Changing an antibody against a glutaredoxin family protein

Our target is a glutaredoxin family protein from a Spirochaetales bacterium: MSIYEKIPFMQEAGNSTGHEVTVYALSTCGFCKRAIAYLKEKNVAFRYVYVDTLPQDVRQELKTTLRDTFQRSLLYPYLVVDGNQVVTGFVKEKWDELIGITPSGT

We start from this antibody Fv, with heavy and light chains each numbered sequentially: VH: EVQLVESGGGLVQPGGSLRLSCAASGFTISSYRMHWVRQAPGKGLEWVASINPNVGSTYYADSVKGRFTISADTSKNTAYLQMNSLRAEDTAVYYCARDLADGFFAYVLGYWGQGTLVTVSS VL: DIQMTQSPSSLSASVGDRVTITCRASQSIPNLLAWYQQKPGKAPKLLIYSAKNLDSGVPSRFSGSRSGTDFTLTISSLQPEDFATYYCQQNPGNRLTFGQGTKVEIK

Computed backbone of the complex, before any changes:
């Protein structure tokens, strides 16, 4: 069973942007909560998990896998788009671009 | 058991059309990215097209953009490659492939069909 | 677009030899690189994903590594069934790029 099959992602309904959107977050992280609230406000279909709520062995394996795959420090929120592009931290402009969120007034 | 079976290859004249099919079993096609990869005789692998049915996105190699269309029919658990305006350089074995896992390991081609030969010749 | 330069294009080796094949990316990329084996008349088979991870059932004599933009496939002790063509592949921007292939032949 791959590490990703062990992750109890929360699925958020919304409109498809044409991209797969996954957010790794911490339950105690204000930026993470703002990012998740932003995606909900924009009615984006996405999935997320609070990494700090995972069993210790699953949490450690996930952290190792993400770091090794993307060659990036684990800074939360950790956005993965289409399984191959990463943004660390809630950088709204970068999130909009990669996810395919149309800027306000466009 | 995951299986992919291509069909629809054959001999076609330049400027003609063919539709390739990739019949899938052992999984639900709507859950995985599907890909077409071709190999000209004696040559290397060349990616052609990809579809992600979960989000409705498609991607094409520049060499086929505007001429080929990838699609999926979830009711038949089958992916398709519609090839129009065929050229001699499109002659190849066409492989259907699936991602290794749903939602993970993007574009890691874990499962492959046997291939179907398309020959574009007068 | 990112170019993948695979080397060598061919090599001759004997059973038991250590074989090394390299793919160089034209710019820095994530560890989203896969290696495939293809035998004549057969479909490609996944060997390694994410630069270092063996697919299920792949013998441990196969290994993958990375140094900067250079990705390497190593066969520690070549076996008769390993004579094949090997391809690297990556997927920046949802577009797949294969190396040109390395044919491993019997010496």
């Amino acid at each position: 069973m791959s590490i990703y099959e062990k992750i109890p992602f929360m699925q958020e309904a919304g409109n498809s942007t044409g991209h797969e959107v996954t957010v790794y977050a911490l339950s105690t992280c204000g930026f993470c909560k703002r990012a998740i609230a932003y995606l909900k406000e924009k009615n984006v279909a996405f999935r997320y998990v609070y990494v700090d709520t995972l069993p210790q062995d699953v949490r450690q394996e996930l952290k190792t896998t993400l770091r090794d795959t993307f060659q990036r420090s684990l800074l939360y929120p950790y956005l993965v788009v289409d399984g191959n592009q990463v943004v660390t931290g809630f950088v709204k402009e970068k999130w909009d671009e990669l996810i395919g969120i149309t800027p306000s007034g466009t | 058991e995951v299986q992919l079976v291509e069909s629809g290859g054959g001999l076609v004249q330049p400027g003609g059309s063919l539709r390739l099919s990739c019949a899938a079993s052992g999984f639900t096609i709507s859950s995985y990215r599907m890909h077409w990869v071709r190999q000209a005789p004696g040559k290397g692998l060349e990616w052609v097209a990809s579809i992600n049915p979960n989000v409705g996105s498609t991607y094409y190699a520049d060499s086929v953009k505007g001429r080929f269309t990838i699609s999926a029919d979830t009711s038949k658990n089958t992916a398709y490659l519609q090839m129009n305006s065929l050229r001699a350089e499109d002659t190849a074995v066409y492989y259907c492939a699936r991602d290794l896992a749903d939602g993970f390991f993007a574009y890691v081609l874990g499962y492959w069909g046997q291939g179907t030969l398309v020959t574009v010749s007068s | 677009d990112i170019q993948m330069t695979q080397s060598p294009s061919s090599l001759s080796a004997s059973v038991g030899d250590r074989v090394t094949i390299t793919c160089r990316a034209s710019q820095s990329i994530p560890n989203l690189l896969a290696w495939y084996q293809q035998k004549p008349g057969k479909a490609p088979k996944l060997l390694i994903y994410s630069a270092k991870n063996l697919d299920s059932g792949v013998p441990s004599r196969f290994s993958g590594s990375r140094s900067g933009t250079d990705f390497t496939l190593t066969i520690s002790s070549l076996q008769p069934e390993d004579f094949a063509t090997y391809y690297c592949q990556q997927n920046p921007g949802n577009r797949l790029t294969f190396g040109q292939g390395t044919k491993v032949e019997i010496k």

Every structure and outcome here is a computed prediction, and no affinity has been measured.

We begin with heavy F105R/Y107T and light P30F. Heavy F105 rests against target Y4, heavy Y107 grazes target N84, and light P30 grazes target T69 and F70. If you make these changes, predicted binding drops sharply. The model cannot place the antibody with confidence. Trading an aromatic contact for a charge may hurt, but any of the three could be responsible. The starting design remains our template, the design we build on and compare against.

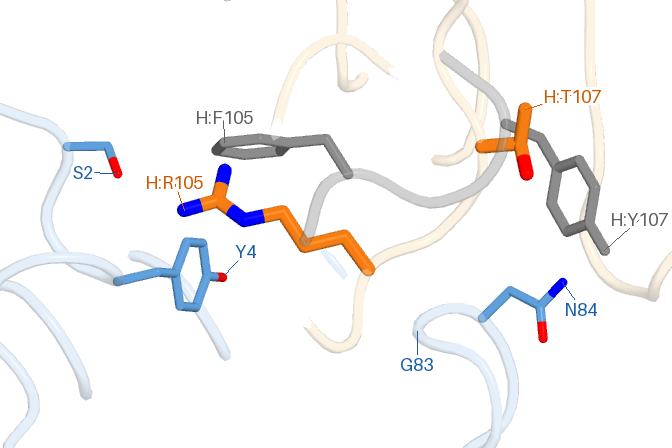
Heavy F105R/Y107T laid onto the template's pose near target Y4 and N84, with old side chains gray, new ones orange and target residues blue. Dashes in these pictures mark polar contacts in a single prediction; the text follows the consensus of the predictions, so the two can differ.

Next comes heavy N52S/A101G. N52 hydrogen-bonds to target E20, while A101 has no steady contact. Our model estimates that the pair diminishes binding. The shorter serine loses E20 and light N94 loses its bond to target N84, which probably outweighs a new bond from heavy S57 to the target's G18 backbone.

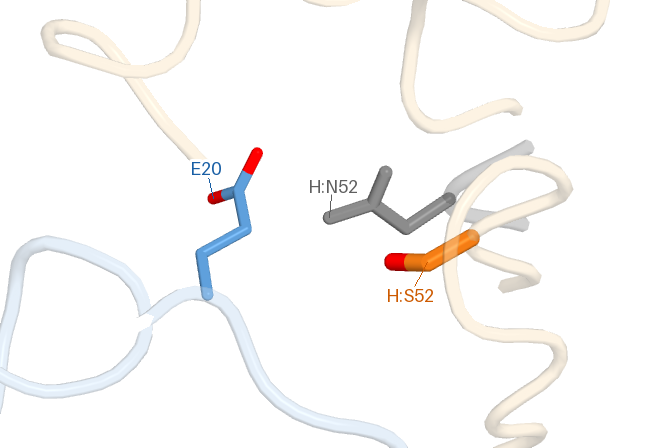
Heavy N52S beside target E20.

Now take heavy Y107Q with light L32M/N94W. Y107 brushes target N84, L32 packs against target T69 and N84, and N94 hydrogen-bonds to target D82 and N84. This combination likely disfavors complex formation strongly, and no reliable pose emerges. A bulky tryptophan may be a poor substitute for the small amide, though it is not tested alone.

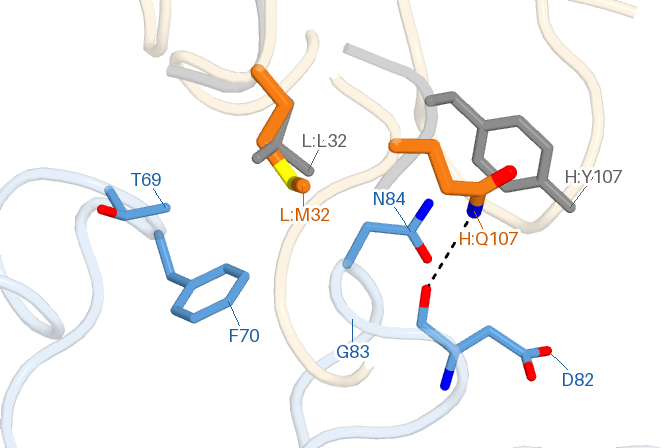
Light L32M and heavy Y107Q near target T69, F70 and N84.

The fourth step is heavy A106D with light G93D. A106 sits against target G83, and G93 makes no lasting contact. Make both, and expected binding falls steeply, with no dependable placement. Added negative charge plausibly suits a surface bearing target D82 poorly.

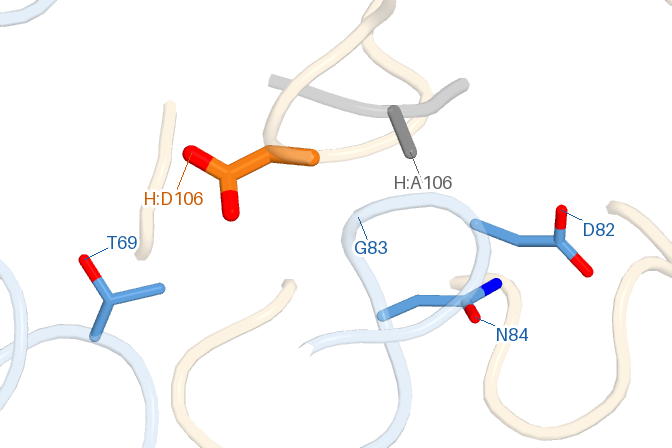
Heavy A106D on the template's pose, near target D82, G83 and N84.

We turn to heavy Y59W with light L32S/G93S. Y59 skims target G18, H19 and D82, L32 leans on target T69 and N84, and G93 has no steady partner. Our model estimates much weaker binding and settles on no pose. Serine would give up leucine's nonpolar packing, which is one possible cause.

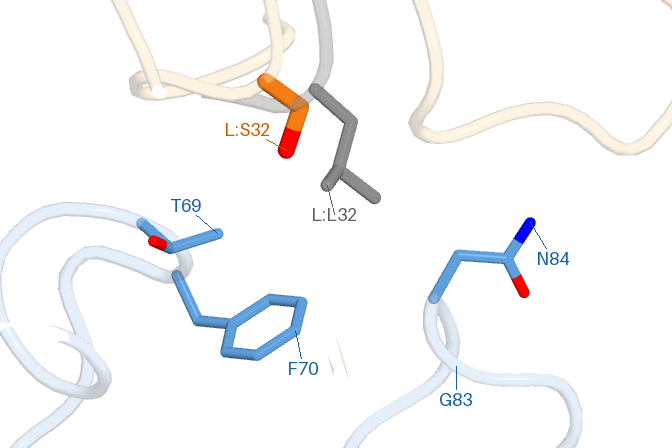
Light L32S near target T69, F70 and N84.

Then we have heavy V55A/Y107K. V55 packs along target G18, H19 and E20 and bonds through its backbone to target S16, while Y107 just reaches target N84. These changes likely disfavor complex formation. Alanine keeps the backbone bond but packs only on H19, and lysine merely brushes target D82 and N84. Light G93 gains a backbone bond to N84, but light N94 loses its bonds to D82 and N84. Thinner packing and those lost bonds may explain the decline.

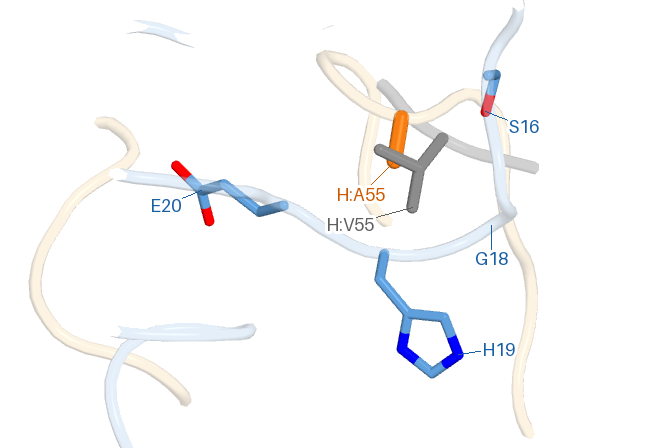
Heavy V55A beside target S16, G18, H19 and E20.

Consider heavy N52A/S57D, where N52 bonds to target E20 and S57 lightly touches target G18. If you make this pair, predicted binding goes far down, and the pose is uncertain. Alanine's side chain cannot donate a hydrogen bond, and aspartate may repel E20.

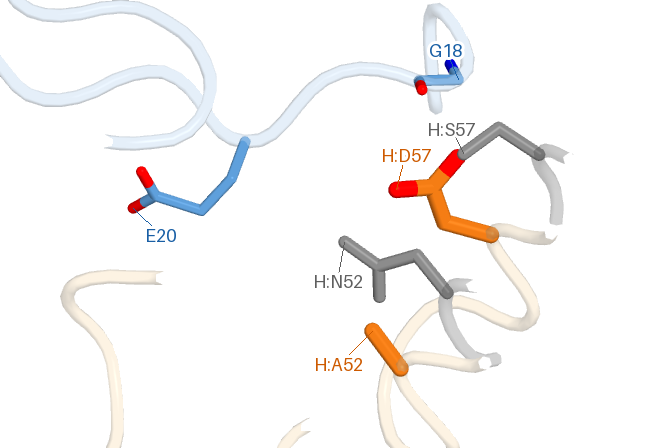
Heavy N52A/S57D near target G18 and E20.

Step eight combines heavy F104Y/A106L with light P30N. F104 packs against target Y4, F9 and R47, A106 against target G83, and P30 grazes target T69 and F70. Our model estimates a large loss of binding, without a trustworthy pose. Leucine might crowd the spot alanine fills, but we cannot separate the three changes.

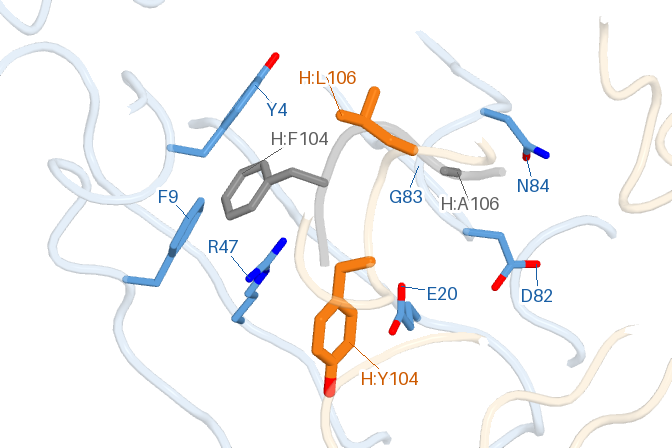
Heavy F104Y/A106L on the template's pose, near target Y4, F9, R47 and G83.

Now we try heavy G103H/F104Y. G103 barely reaches target E20 and R47, and F104 lies against target Y4, F9 and R47. This pair likely favors complex formation, and it becomes the template. Histidine packs on E20, and tyrosine on E20 and R47. Heavy N54 gains a hydrogen bond to E20 and light R66 meets target Q71, although heavy R33 loses its salt bridge to E20 and heavy A106 eases off target G83. More polar rings may suit this charged patch. So F104Y is tolerated, which points toward its companions in the previous step.

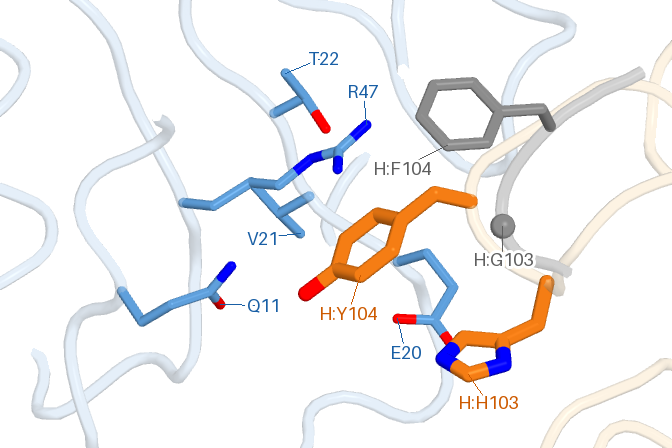
Heavy G103H/F104Y near target E20 and R47, with the old binder laid onto the new pose.

Next is heavy Y104F with light N91H. Y104 lies on target E20 and R47, and N91 bonds through its backbone to target N84. Make these changes, and computed binding goes down. H91 keeps the backbone bond, while phenylalanine moves to target Y4, Y24, L66, F70 and V80. Heavy R33 regains its salt bridge, but heavy N54 and H103 let go of E20, and light L32 leaves target T69. The new hydrophobic packing apparently does not repay those losses.

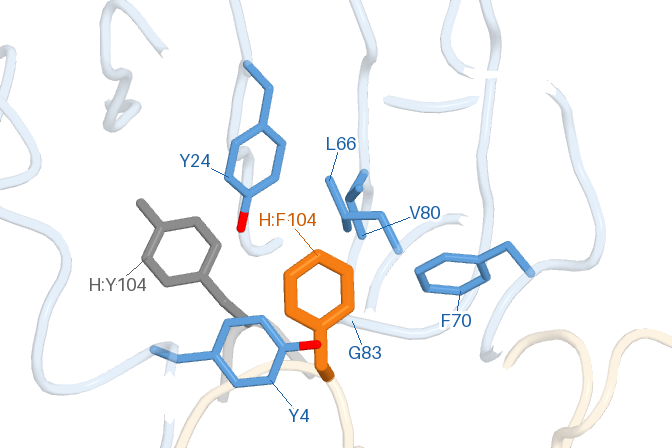
Heavy Y104F among target Y4, Y24, L66, F70 and V80, with the old binder laid onto the new pose.

We move to heavy N52Q/Y59P with light P30L. N52 bonds to target E20, Y59 skims target G18, H19 and D82, and P30 now packs on target F70. Our model estimates greatly diminished binding and finds no convincing pose. Adding one proline and removing another could reshape both loops.

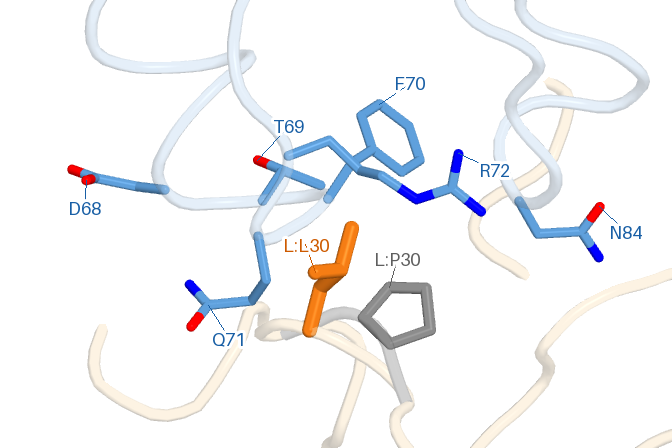
Light P30L on the template's pose, near target T69, F70 and Q71.

Step twelve is heavy N52S/H103S. N52 hydrogen-bonds to target E20, and H103 packs against it. The pair likely favors complex formation, so we adopt it as the template. Both serines hydrogen-bond to E20, while heavy N54 gives up its bond there and light R66 leaves target Q71. Small hydroxyl side chains seem to fit well around this carboxylate. Recall that S52 missed E20 in the second step, so its value probably depends on its neighbors.

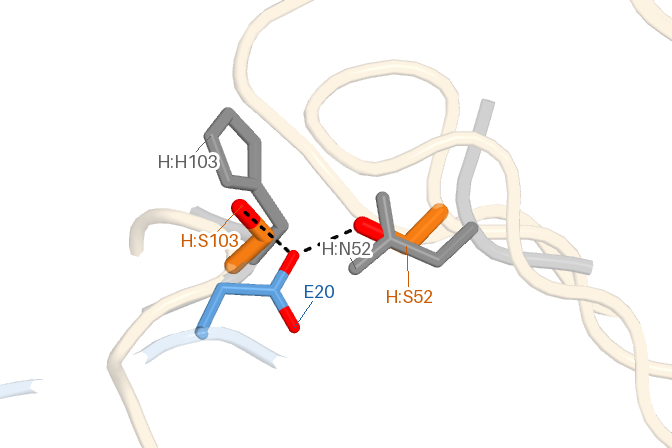
Heavy N52S/H103S around target E20.

Now take heavy N54R with light N91Q/P92F. N54 only grazes target E20, N91 has its backbone bond to target N84, and P92 has no steady contact. If you make these changes, predicted binding goes up, and we have a new template. Arginine forms a salt bridge with E20, and Q91 keeps the backbone bond. F92 packs on target Q85 and bonds through its backbone to N84 and Q85. Heavy Y104 gains a backbone bond to target G83, and light P30 and R66 engage target Q71, though light N94 loses its bond to N84. Charge pairing may help, as may replacing proline, which lacks a backbone NH, but the credit cannot be divided.

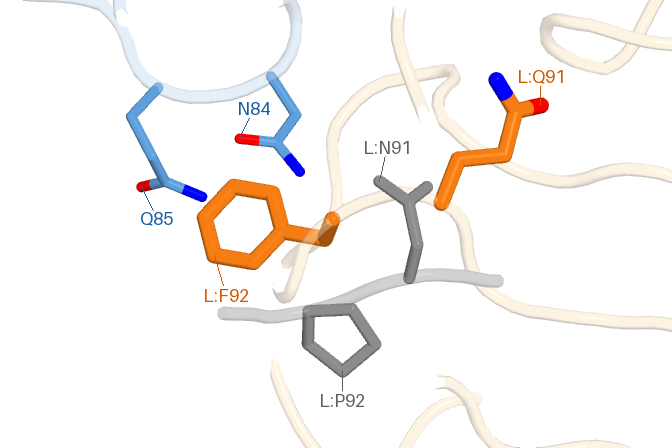
Light N91Q/P92F beside target N84 and Q85.

Then comes light S50P/F92E. S50 brushes target T69, and F92 holds target N84 and Q85. Our model estimates that this weakens binding greatly. Neither new residue makes a steady contact, and light P30 and N31 come away from target Q71. Glutamate may be unable to replace the ring's packing, and proline may disturb its own loop.

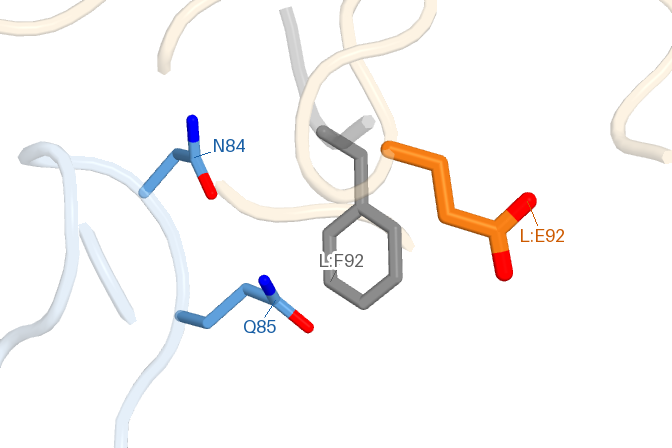
Light F92E near target N84 and Q85.

Consider heavy V55N/F105Y with light N31E. V55 lies along target G18, H19 and E20, and F105 on target Y4. N31 bonds to the backbone of target D68 and T69 and packs on T69 and Q71. These changes likely disfavor complex formation heavily, leaving no credible pose. Glutamate's side chain cannot donate the amide's hydrogen bond and may repel D68, though the heavy changes could matter too.

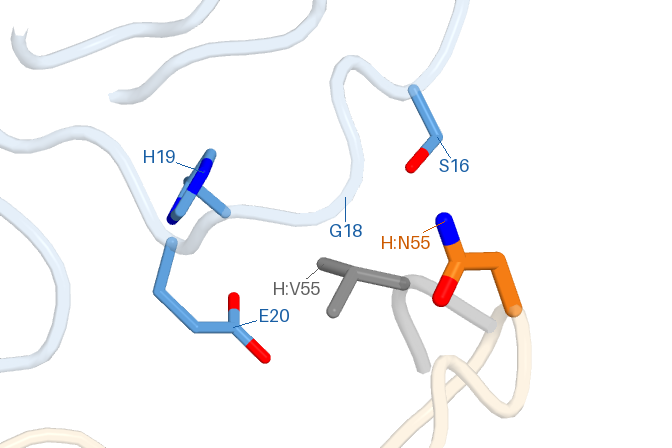
Heavy V55N on the template's pose, near target S16, G18, H19 and E20.

Next we try light N31H/G93Y. N31 grips target D68, T69 and Q71, while G93 just touches target N84. Make both, and expected binding plunges, with the placement unresolved. Perhaps the rings are too large for these sites.

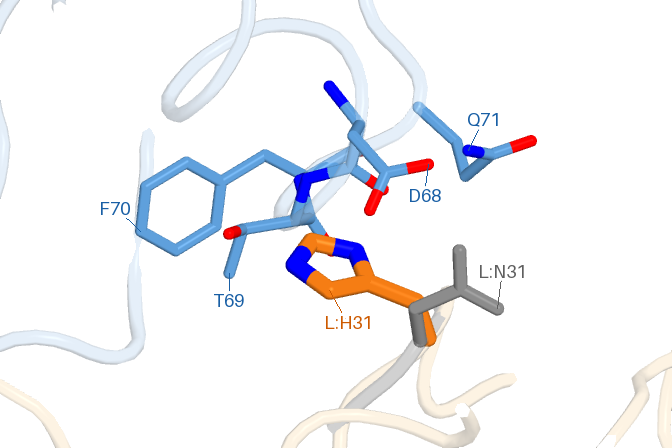
Light N31H on the template's pose, near target D68, T69 and Q71.

Step seventeen is heavy F105D/A106L. F105 packs on target Y4, and A106 skims target D82, G83 and N84. Our model estimates far weaker binding. The antibody takes a different pose, where aspartate forms a salt bridge with target K63 and a hydrogen bond with target Y76, and leucine has no steady contact. Those bonds apparently cannot make up for the original arrangement.

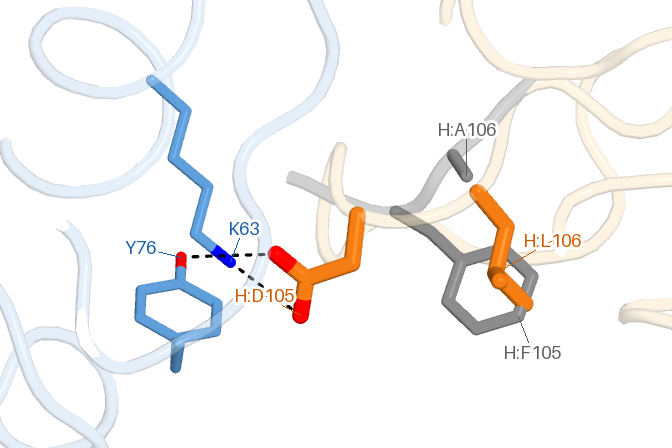
Heavy F105D/A106L with target K63 and Y76, the old binder laid onto the new pose.

The best design is the template from step thirteen, carrying heavy N52S/N54R/G103S/F104Y and light N91Q/P92F. It has a confidently modelled interface and is predicted to bind far better than the start: VH: EVQLVESGGGLVQPGGSLRLSCAASGFTISSYRMHWVRQAPGKGLEWVASISPRVGSTYYADSVKGRFTISADTSKNTAYLQMNSLRAEDTAVYYCARDLADSYFAYVLGYWGQGTLVTVSS VL: DIQMTQSPSSLSASVGDRVTITCRASQSIPNLLAWYQQKPGKAPKLLIYSAKNLDSGVPSRFSGSRSGTDFTLTISSLQPEDFATYYCQQQFGNRLTFGQGTKVEIK

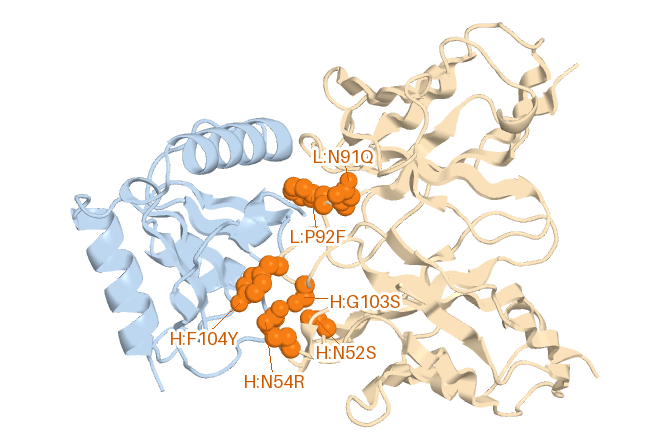
The whole final complex, with the target pale blue, the binder pale orange and side chains that differ from the start as orange spheres.

So what does this target want? Around target E20, the predictions favor hydrogen-bond donors and positive charge: serines at heavy 52 and 103, and arginine at heavy 54. They favor tyrosine at heavy 104 against target E20 and R47, valine at heavy 55 along target G18 to E20, and phenylalanine at heavy 105 on target Y4. Heavy R33 and light N94 supply hydrogen bonds to target D82.

On the light chain, they favor backbone bonds from positions 91 and 92 to target N84, with an aromatic ring at 92 on target Q85. They also favor keeping light P30, the small amide N31 and the nonpolar L32 against target D68 to Q71, flanked by light K52 pairing with D68 and light R66 bonding to Q71.

Avoid new acidic side chains at this interface, extra bulk at heavy 106 or light 93, and new prolines in the loops. Each appears only in designs with much weaker predicted binding, but always alongside other changes, so treat these cautions as inferences.